# Interface edits in a minibinder against a fungal VOC domain-containing protein

Target, a VOC domain-containing protein from leotiomyceta: MTGSNNAPRINLVRIAHVFYSHQDITKAHEFLLDFGFQEVKRVGKDIYYRGTSSQPFVYCARHGKKDVFGGAAFVVESEADLVAAQELPGATEIYNLNHAPGGGRCVTFHDPVDGFPFHLVYGQTPYADEKAFPQLDFNFPTEKHRPGNETQRLQKGK

Starting binder, 66 residues: MKKVISLILELAFGGEDKPNSKMSLEYFPTKDRSVLKFSFRSGGYDIEIYLIKDKDGNSEFKIKIN

Predicted complex (target, then binder):
């Protein structure tokens, strides 16, 4: 048992994605494309979008009855952070993101003031560039790219 | 509450490009109150945002800058 002064610290890596409900989903879609996002997947009333990073999605737009912010998700550093997150206020048990791009595991909790939803995720599969280059860069290695995760990409699209 | 949530997200987003930036959260449920604490360290600052609800249902937000 830990006391209040020794509460487990959950380490956050970055923002993963956000959820928004939109009454006018068509206008939301047009806005998100104009902003620079790309549609990745549609599941029921949900449309998932990616930016330019390796995040599998950064925005989920749901067709709903009114415009509502549906919460923000953070990537946690380890699976142990998800286990600890189950003690957060209003927390769910760990569950799978079966229908979302990249999958992964998640705990949803709610802030103690207004019940605002936050999500903590771990184990998402990063987005992979589907445009494959030849495996070998025989002629001009500096002009051809291999698929891989070891190089840094431009991250401005978040 | 929207302003506090927006600040949390802006600090989290702004730290992504910084080496040595760190984020964490902690939860302190006591008999008298419930405290959710977000911590952001980046560059030369250390910012803590507290979301607090007491046993009577009253709410408070605190921001601490070091």
């Amino acid at each position: 048992m830990t006391g209040s002064n020794n509460a487990p610290r959950i380490n956050l890596v970055r923002i993963a994605h956000v959820f928004y409900s939109h009454q006018d989903i068509t206008k939301a879609h047009e806005f998100l494309l104009d902003f620079g996002f790309q549609e990745v997947k549609r599941v029921g009333k949900d449309i998932y979008y990616r930016g330019t990073s390796s995040q599998p999605f950064v925005y989920c737009a749901r067709h709903g009855k009114k415009d509502v912010f549906g919460g923000a998700a953070f990537v946690v550093e380890s699976e142990a952070d998800l286990v600890a997150a189950q003690e957060l206020p209003g927390a769910t048990e760990i569950y799978n993101l079966n229908h979302a791009p990249g999958g992964g595991r998640c705990v949803t909790f709610h802030d103690p003031v207004d019940g605002f939803p936050f999500h903590l995720v771990y184990g998402q599969t990063p987005y992979a560039d589907e445009k494959a280059f030849p495996q070998l860069d025989f002629n001009f290695p500096t002009e051809k790219h291999r698929p891989g995760n070891e190089t840094q990409r431009l991250q401005k699209g978040k | 509450m929207k302003k506090v949530i927006s600040l949390i997200l802006e600090l989290a987003f702004g730290g992504e490009d910084k080496p040595n930036s760190k984020m964490s959260l902690e939860y302190f449920p006591t008999k008298d109150r419930s405290v959710l604490k977000f911590s952001f360290r980046s560059g030369g600052y250390d910012i803590e945002i507290y979301l607090i609800k007491d046993k009577d249902g009253n709410s408070e937000f605190k921001i601490k800058i070091n």

The site combines an exposed strand, a hydrophobic patch and neighbouring loops. The binder's first strand pairs with target Ile10 and Leu12, and its helix lies against target Ile15, Phe69, Phe74, Phe116 and Phe118. Its other strands reach target Phe109 and the Pro112–Val113 loop.

All structures and all effects on binding are computed rather than measured. Each design is compared with the reference, the best design so far, which is initially the starting binder.

## Design 1: F13W

The predicted effect of F13W on target engagement is negligible. Binder Phe13, in the helix, only grazes target Ile15, whereas tryptophan rests against it. Nearby, the binder gains contact with target Phe69 but loses some with Ala72 and Phe118, which may offset any benefit. The edit is not kept.

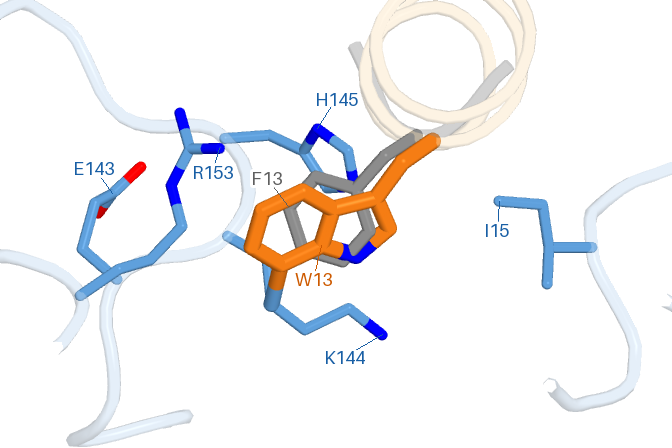
F13W near target Ile15, with the old binder laid onto the new pose (old side chain gray, new orange, target residues blue). Dashes in these pictures mark polar contacts in a single prediction; the text counts only contacts that most of the models share.

## Design 2: A12W

Judged against the reference, A12W greatly diminishes predicted binding. Binder Ala12 sits on the helix against target Ile15 and Phe74, and the variant cannot be placed reliably. An indole is probably too large for this space.

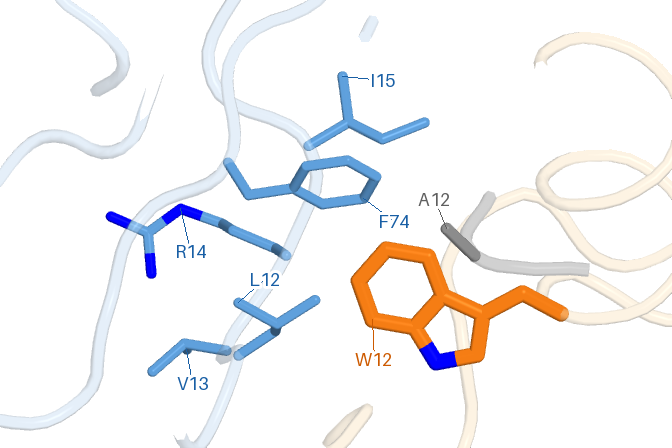
A12W laid onto the earlier pose, near target Ile15 and Phe74.

## Design 3: F28I

When introduced into this binder, F28I severely impairs modelled binding. Binder Phe28, on the first strand, lies against target Ser4 and Ala7, while isoleucine makes no lasting contact. Hydrophobicity alone seems insufficient: the ring's reach and flat face may hold this loop.

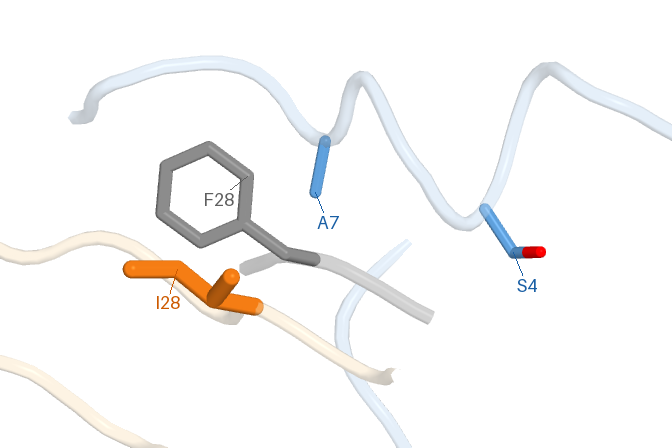
F28I beside target Ser4 and Ala7.

## Design 4: I5V, I8W and F28Q

With I5V, I8W and F28Q, predicted binding drops sharply, and no dependable complex emerges. In the binder helix, valine shortens Ile5, which meets target Phe116 and Phe118, and tryptophan enlarges Ile8, which skims target Phe74. The Phe28 ring is also removed again. Any of these could be responsible.

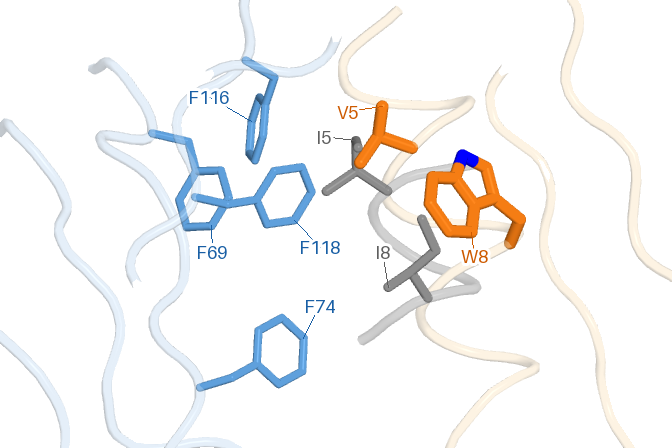
I8W and I5V laid onto the earlier pose, near target Phe69, Phe74, Phe116 and Phe118.

## Design 5: E16W

E16W leaves predicted engagement comparable to the reference. Binder Glu16, in the helix, touches target Arg14 and hydrogen-bonds to the Ile15 backbone. Tryptophan keeps neither interaction, suggesting that both are dispensable here. The reference is unchanged.

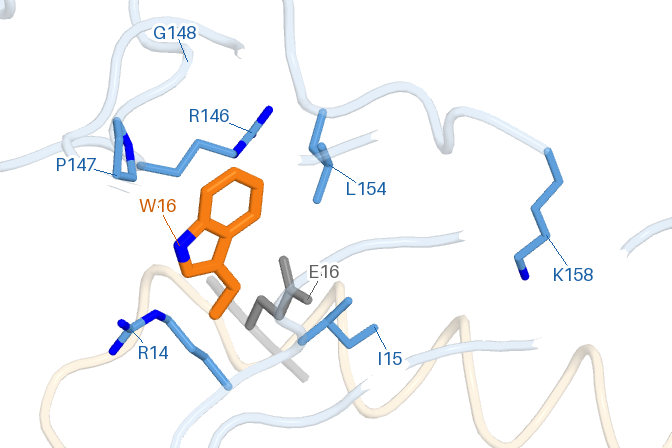
E16W near target Arg14 and Ile15.

## Design 6: E16Q, L51I and F61W

Against the reference, E16Q, L51I and F61W together diminish predicted binding. Binder Gln16 preserves the glutamate's contacts, and Ile51, on the third strand, meets target Pro112 and Val113 more closely than leucine does. On the fourth strand, Trp61 loses the contact of Phe61 with target Val113, while binder Lys53 shifts its hydrogen bond from the Val113 backbone to that of Pro112. Disturbance at this loop is a plausible cause, but no edit is isolated.

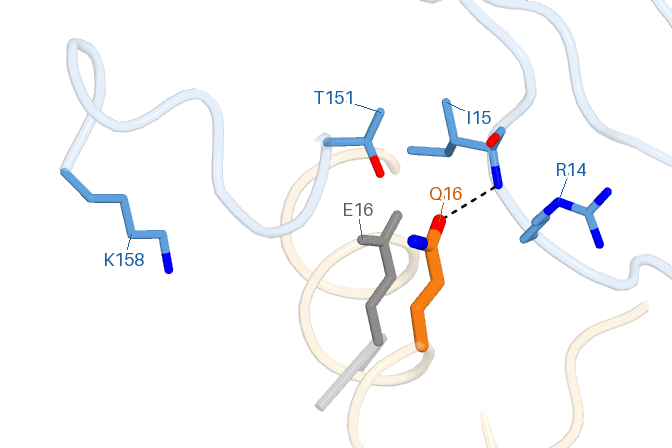
E16Q near target Arg14 and Ile15.

## Design 7: M23I, E26Q and F28I

Introducing M23I, E26Q and F28I severely impairs modelled binding and leaves the pose uncertain. All three lie on the binder's first strand, where Met23 pairs with target Leu12 and touches Val13 and Arg14, and Glu26 meets target Arg9. F28I is damaging alone and could suffice, so little can be inferred about the others.

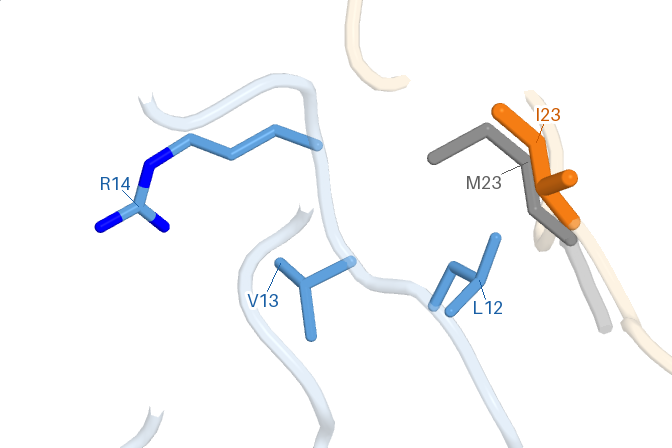
M23I beside target Leu12, Val13 and Arg14.

## Design 8: E16R, L25K and F38M

With E16R, L25K and F38M, predicted binding falls steeply, and the binder finds no reliable position. Binder Leu25 normally nestles among target Ile10, Leu12, Leu88 and Phe109, where burying lysine would be costly. However, Arg16 also brings positive charge near target Arg14, and Met38 removes a second-strand ring from target Phe118, so the cause is unresolved.

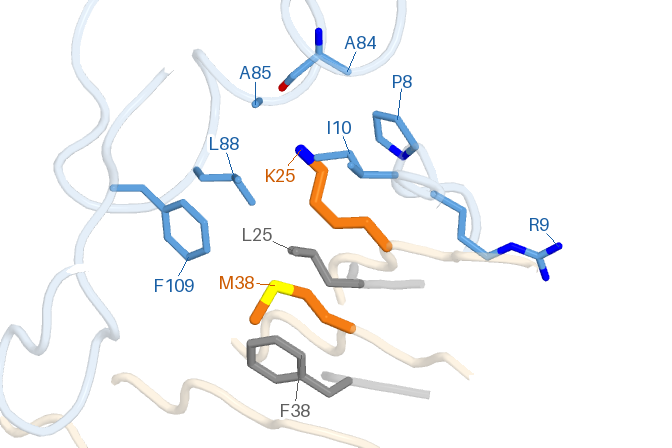
L25K and F38M laid onto the earlier pose, with target Ile10, Leu88 and Phe109.

## Design 9: F13E, E26Y and F61M

The predicted effect of F13E, E26Y and F61M is a large loss of engagement, without a trustworthy pose. The binder gains a charge near hydrophobic target Ile15, trades an acid for a ring beside Arg9, and loses a ring against Val113. This design cannot separate their contributions.

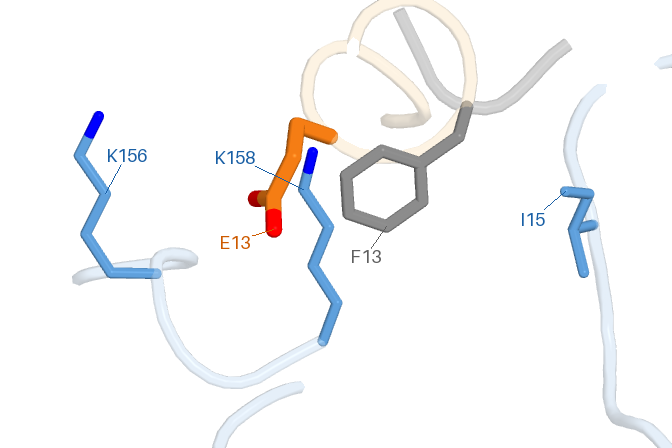
F13E laid onto the earlier pose, near target Ile15.

## Design 10: L51E

Relative to the reference, L51E greatly diminishes predicted binding. Binder Leu51 only brushes target Asp111, Pro112 and Val113, yet the variant has no well-defined placement. A carboxylate here may repel Asp111 or disrupt the binder's own packing.

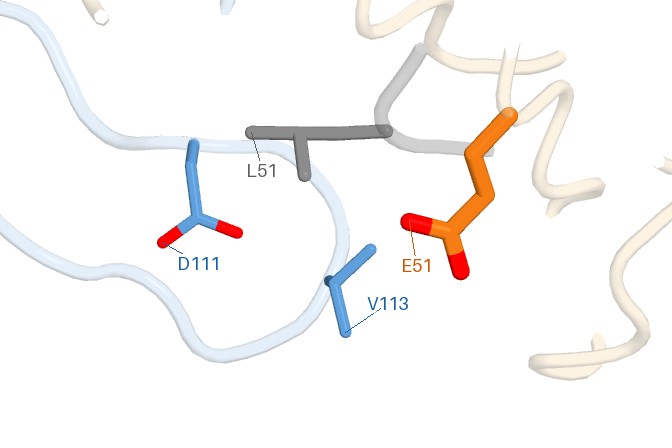
L51E laid onto the earlier pose, near target Asp111 and Val113.

## Design 11: S34E

In this binder, S34E improves modelled binding. Binder Ser34, on the second strand, scarcely reaches target Pro112, whereas glutamate lies against it. The longer side chain's methylenes probably supply useful packing against the proline ring. This design becomes the reference, and Glu34 is carried forward.

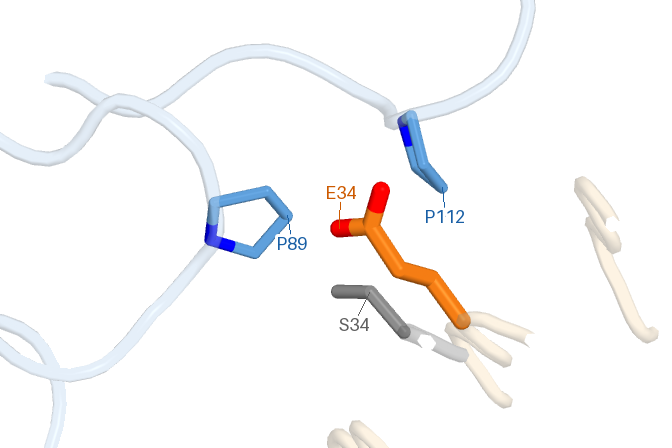
S34E near target Pro89 and Pro112.

## Design 12: S24F

With S24F, predicted binding goes down sharply. In the reference, binder Ser24 hydrogen-bonds to target Arg9. Phenylalanine touches target Arg9 and Asn11 but cannot form that bond. The pose shifts, and binder Ala12 and Glu16 lose packing contacts, suggesting that a local change on the strand displaces the helix.

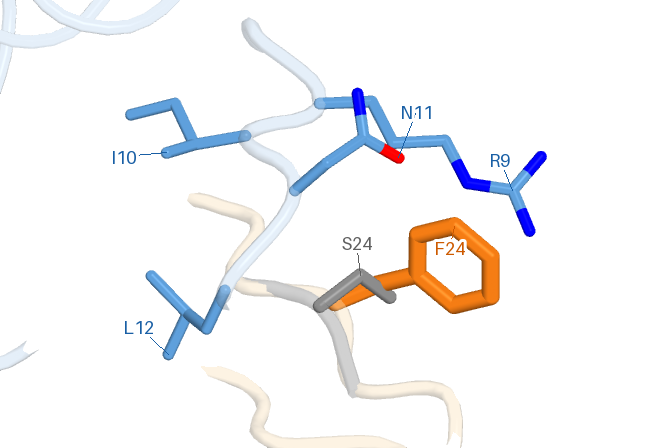
S24F beside target Arg9 and Asn11.

## Design 13: A12W

On the Glu34 background, A12W strongly reduces predicted engagement. This time tryptophan is placed against target Leu12, Val13, Arg14 and Phe74, but the alanine's contact with Ile15 disappears. Binder Glu16 loses its hydrogen bond, and both it and Met23 part from target Arg14. The indole appears to make room at its neighbours' expense.

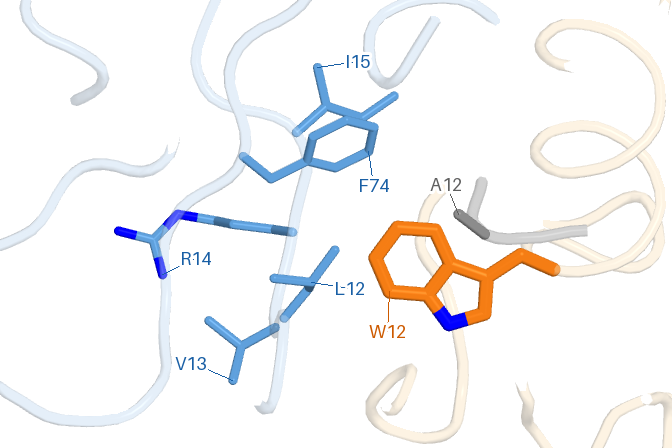
A12W near target Leu12, Val13, Arg14, Ile15 and Phe74, with the old binder laid onto the new pose.

## Design 14: L51I

Judged against the reference, L51I confers essentially no change in predicted binding. Binder residue 51 exchanges contact with target Asp111 for Pro112 and Val113, and binder Lys53 also settles against Val113. Either aliphatic shape seems acceptable, making L51I an unlikely sole cause of the loss in design 6. Leucine is retained.

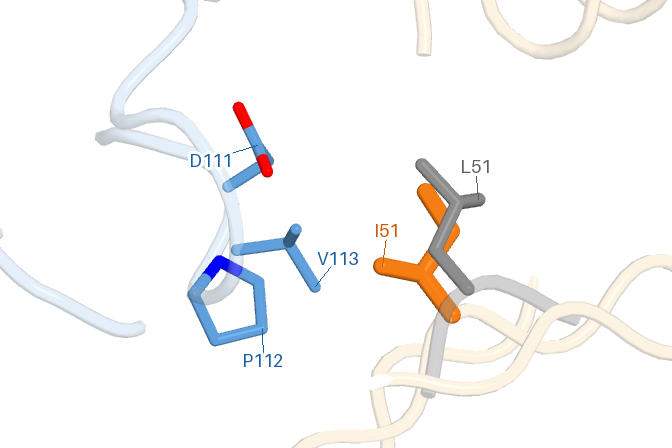
L51I beside target Asp111, Pro112 and Val113.

## Design 15: E26Y

Introduced alone, E26Y severely impairs modelled binding. Binder Glu26 lies against target Arg9, and with tyrosine no convincing complex forms. The bulky ring may suit this spot less well than a slender, flexible polar chain. This edit could also account for the result of design 9.

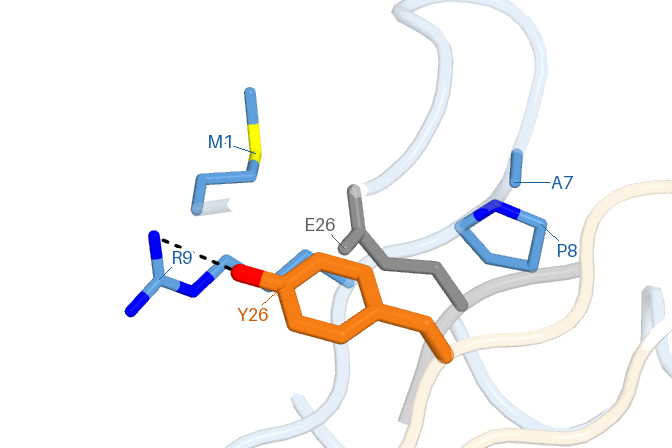
E26Y near target Ala7, Pro8 and Arg9.

## Design 16: G14K, E16Q and E26Q

With G14K, E16Q and E26Q, predicted binding goes up, and all three are kept. Binder Lys14, like glycine, has no persistent target contact, though it may stabilize the helix. Gln16 retains the contacts with target Arg14 and Ile15. Gln26 stays against target Arg9 and adds a hydrogen bond to the Ala7 backbone, which an amide can donate and a carboxylate cannot. That bond may help, but the edits are not separated, and both glutamines also occur in poorer combinations.

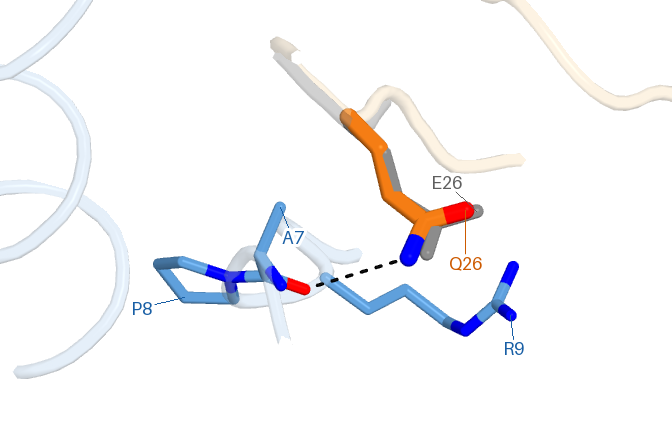
E26Q beside target Ala7, Pro8 and Arg9.

## Final design

Design 16 is the best overall, carrying G14K, E16Q, E26Q and S34E. Its interface is modelled with confidence, and its predicted binding is far better than that of the starting binder.

Final sequence: MKKVISLILELAFKGQDKPNSKMSLQYFPTKDREVLKFSFRSGGYDIEIYLIKDKDGNSEFKIKIN

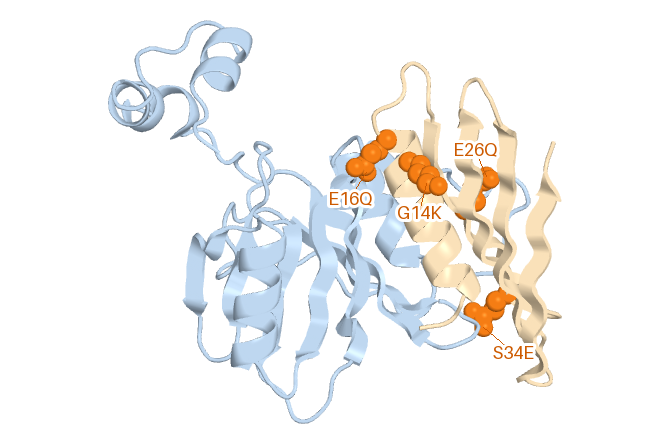
The final complex, with the target pale blue, the binder pale orange and the changed side chains as orange spheres.

## What the target wants

The predictions favor a binder strand paired through Met23 and Leu25 with target Leu12 and Ile10. Along it, they favor hydrophobic Leu25, small polar Ser24, glutamine or glutamate at 26, and aromatic Phe28. The binder helix covers the hydrophobic patch with Ile5, Leu9 and a small Ala12, supported by Phe38, while positions 13 and 16 tolerate tryptophan without gain.

Around target Pro112 and Val113, the favored binder has the longer Glu34 and an aliphatic residue at 51, alongside Leu36, Lys53 and Phe61. Several of these residues, including Ile5, Met23, Leu25, Phe38 and Phe61, are changed only in combination, so their individual requirements remain uncertain. The predictions most clearly disfavor large rings at binder positions 12, 24 and 26, an acid at 51, and loss of the ring at 28.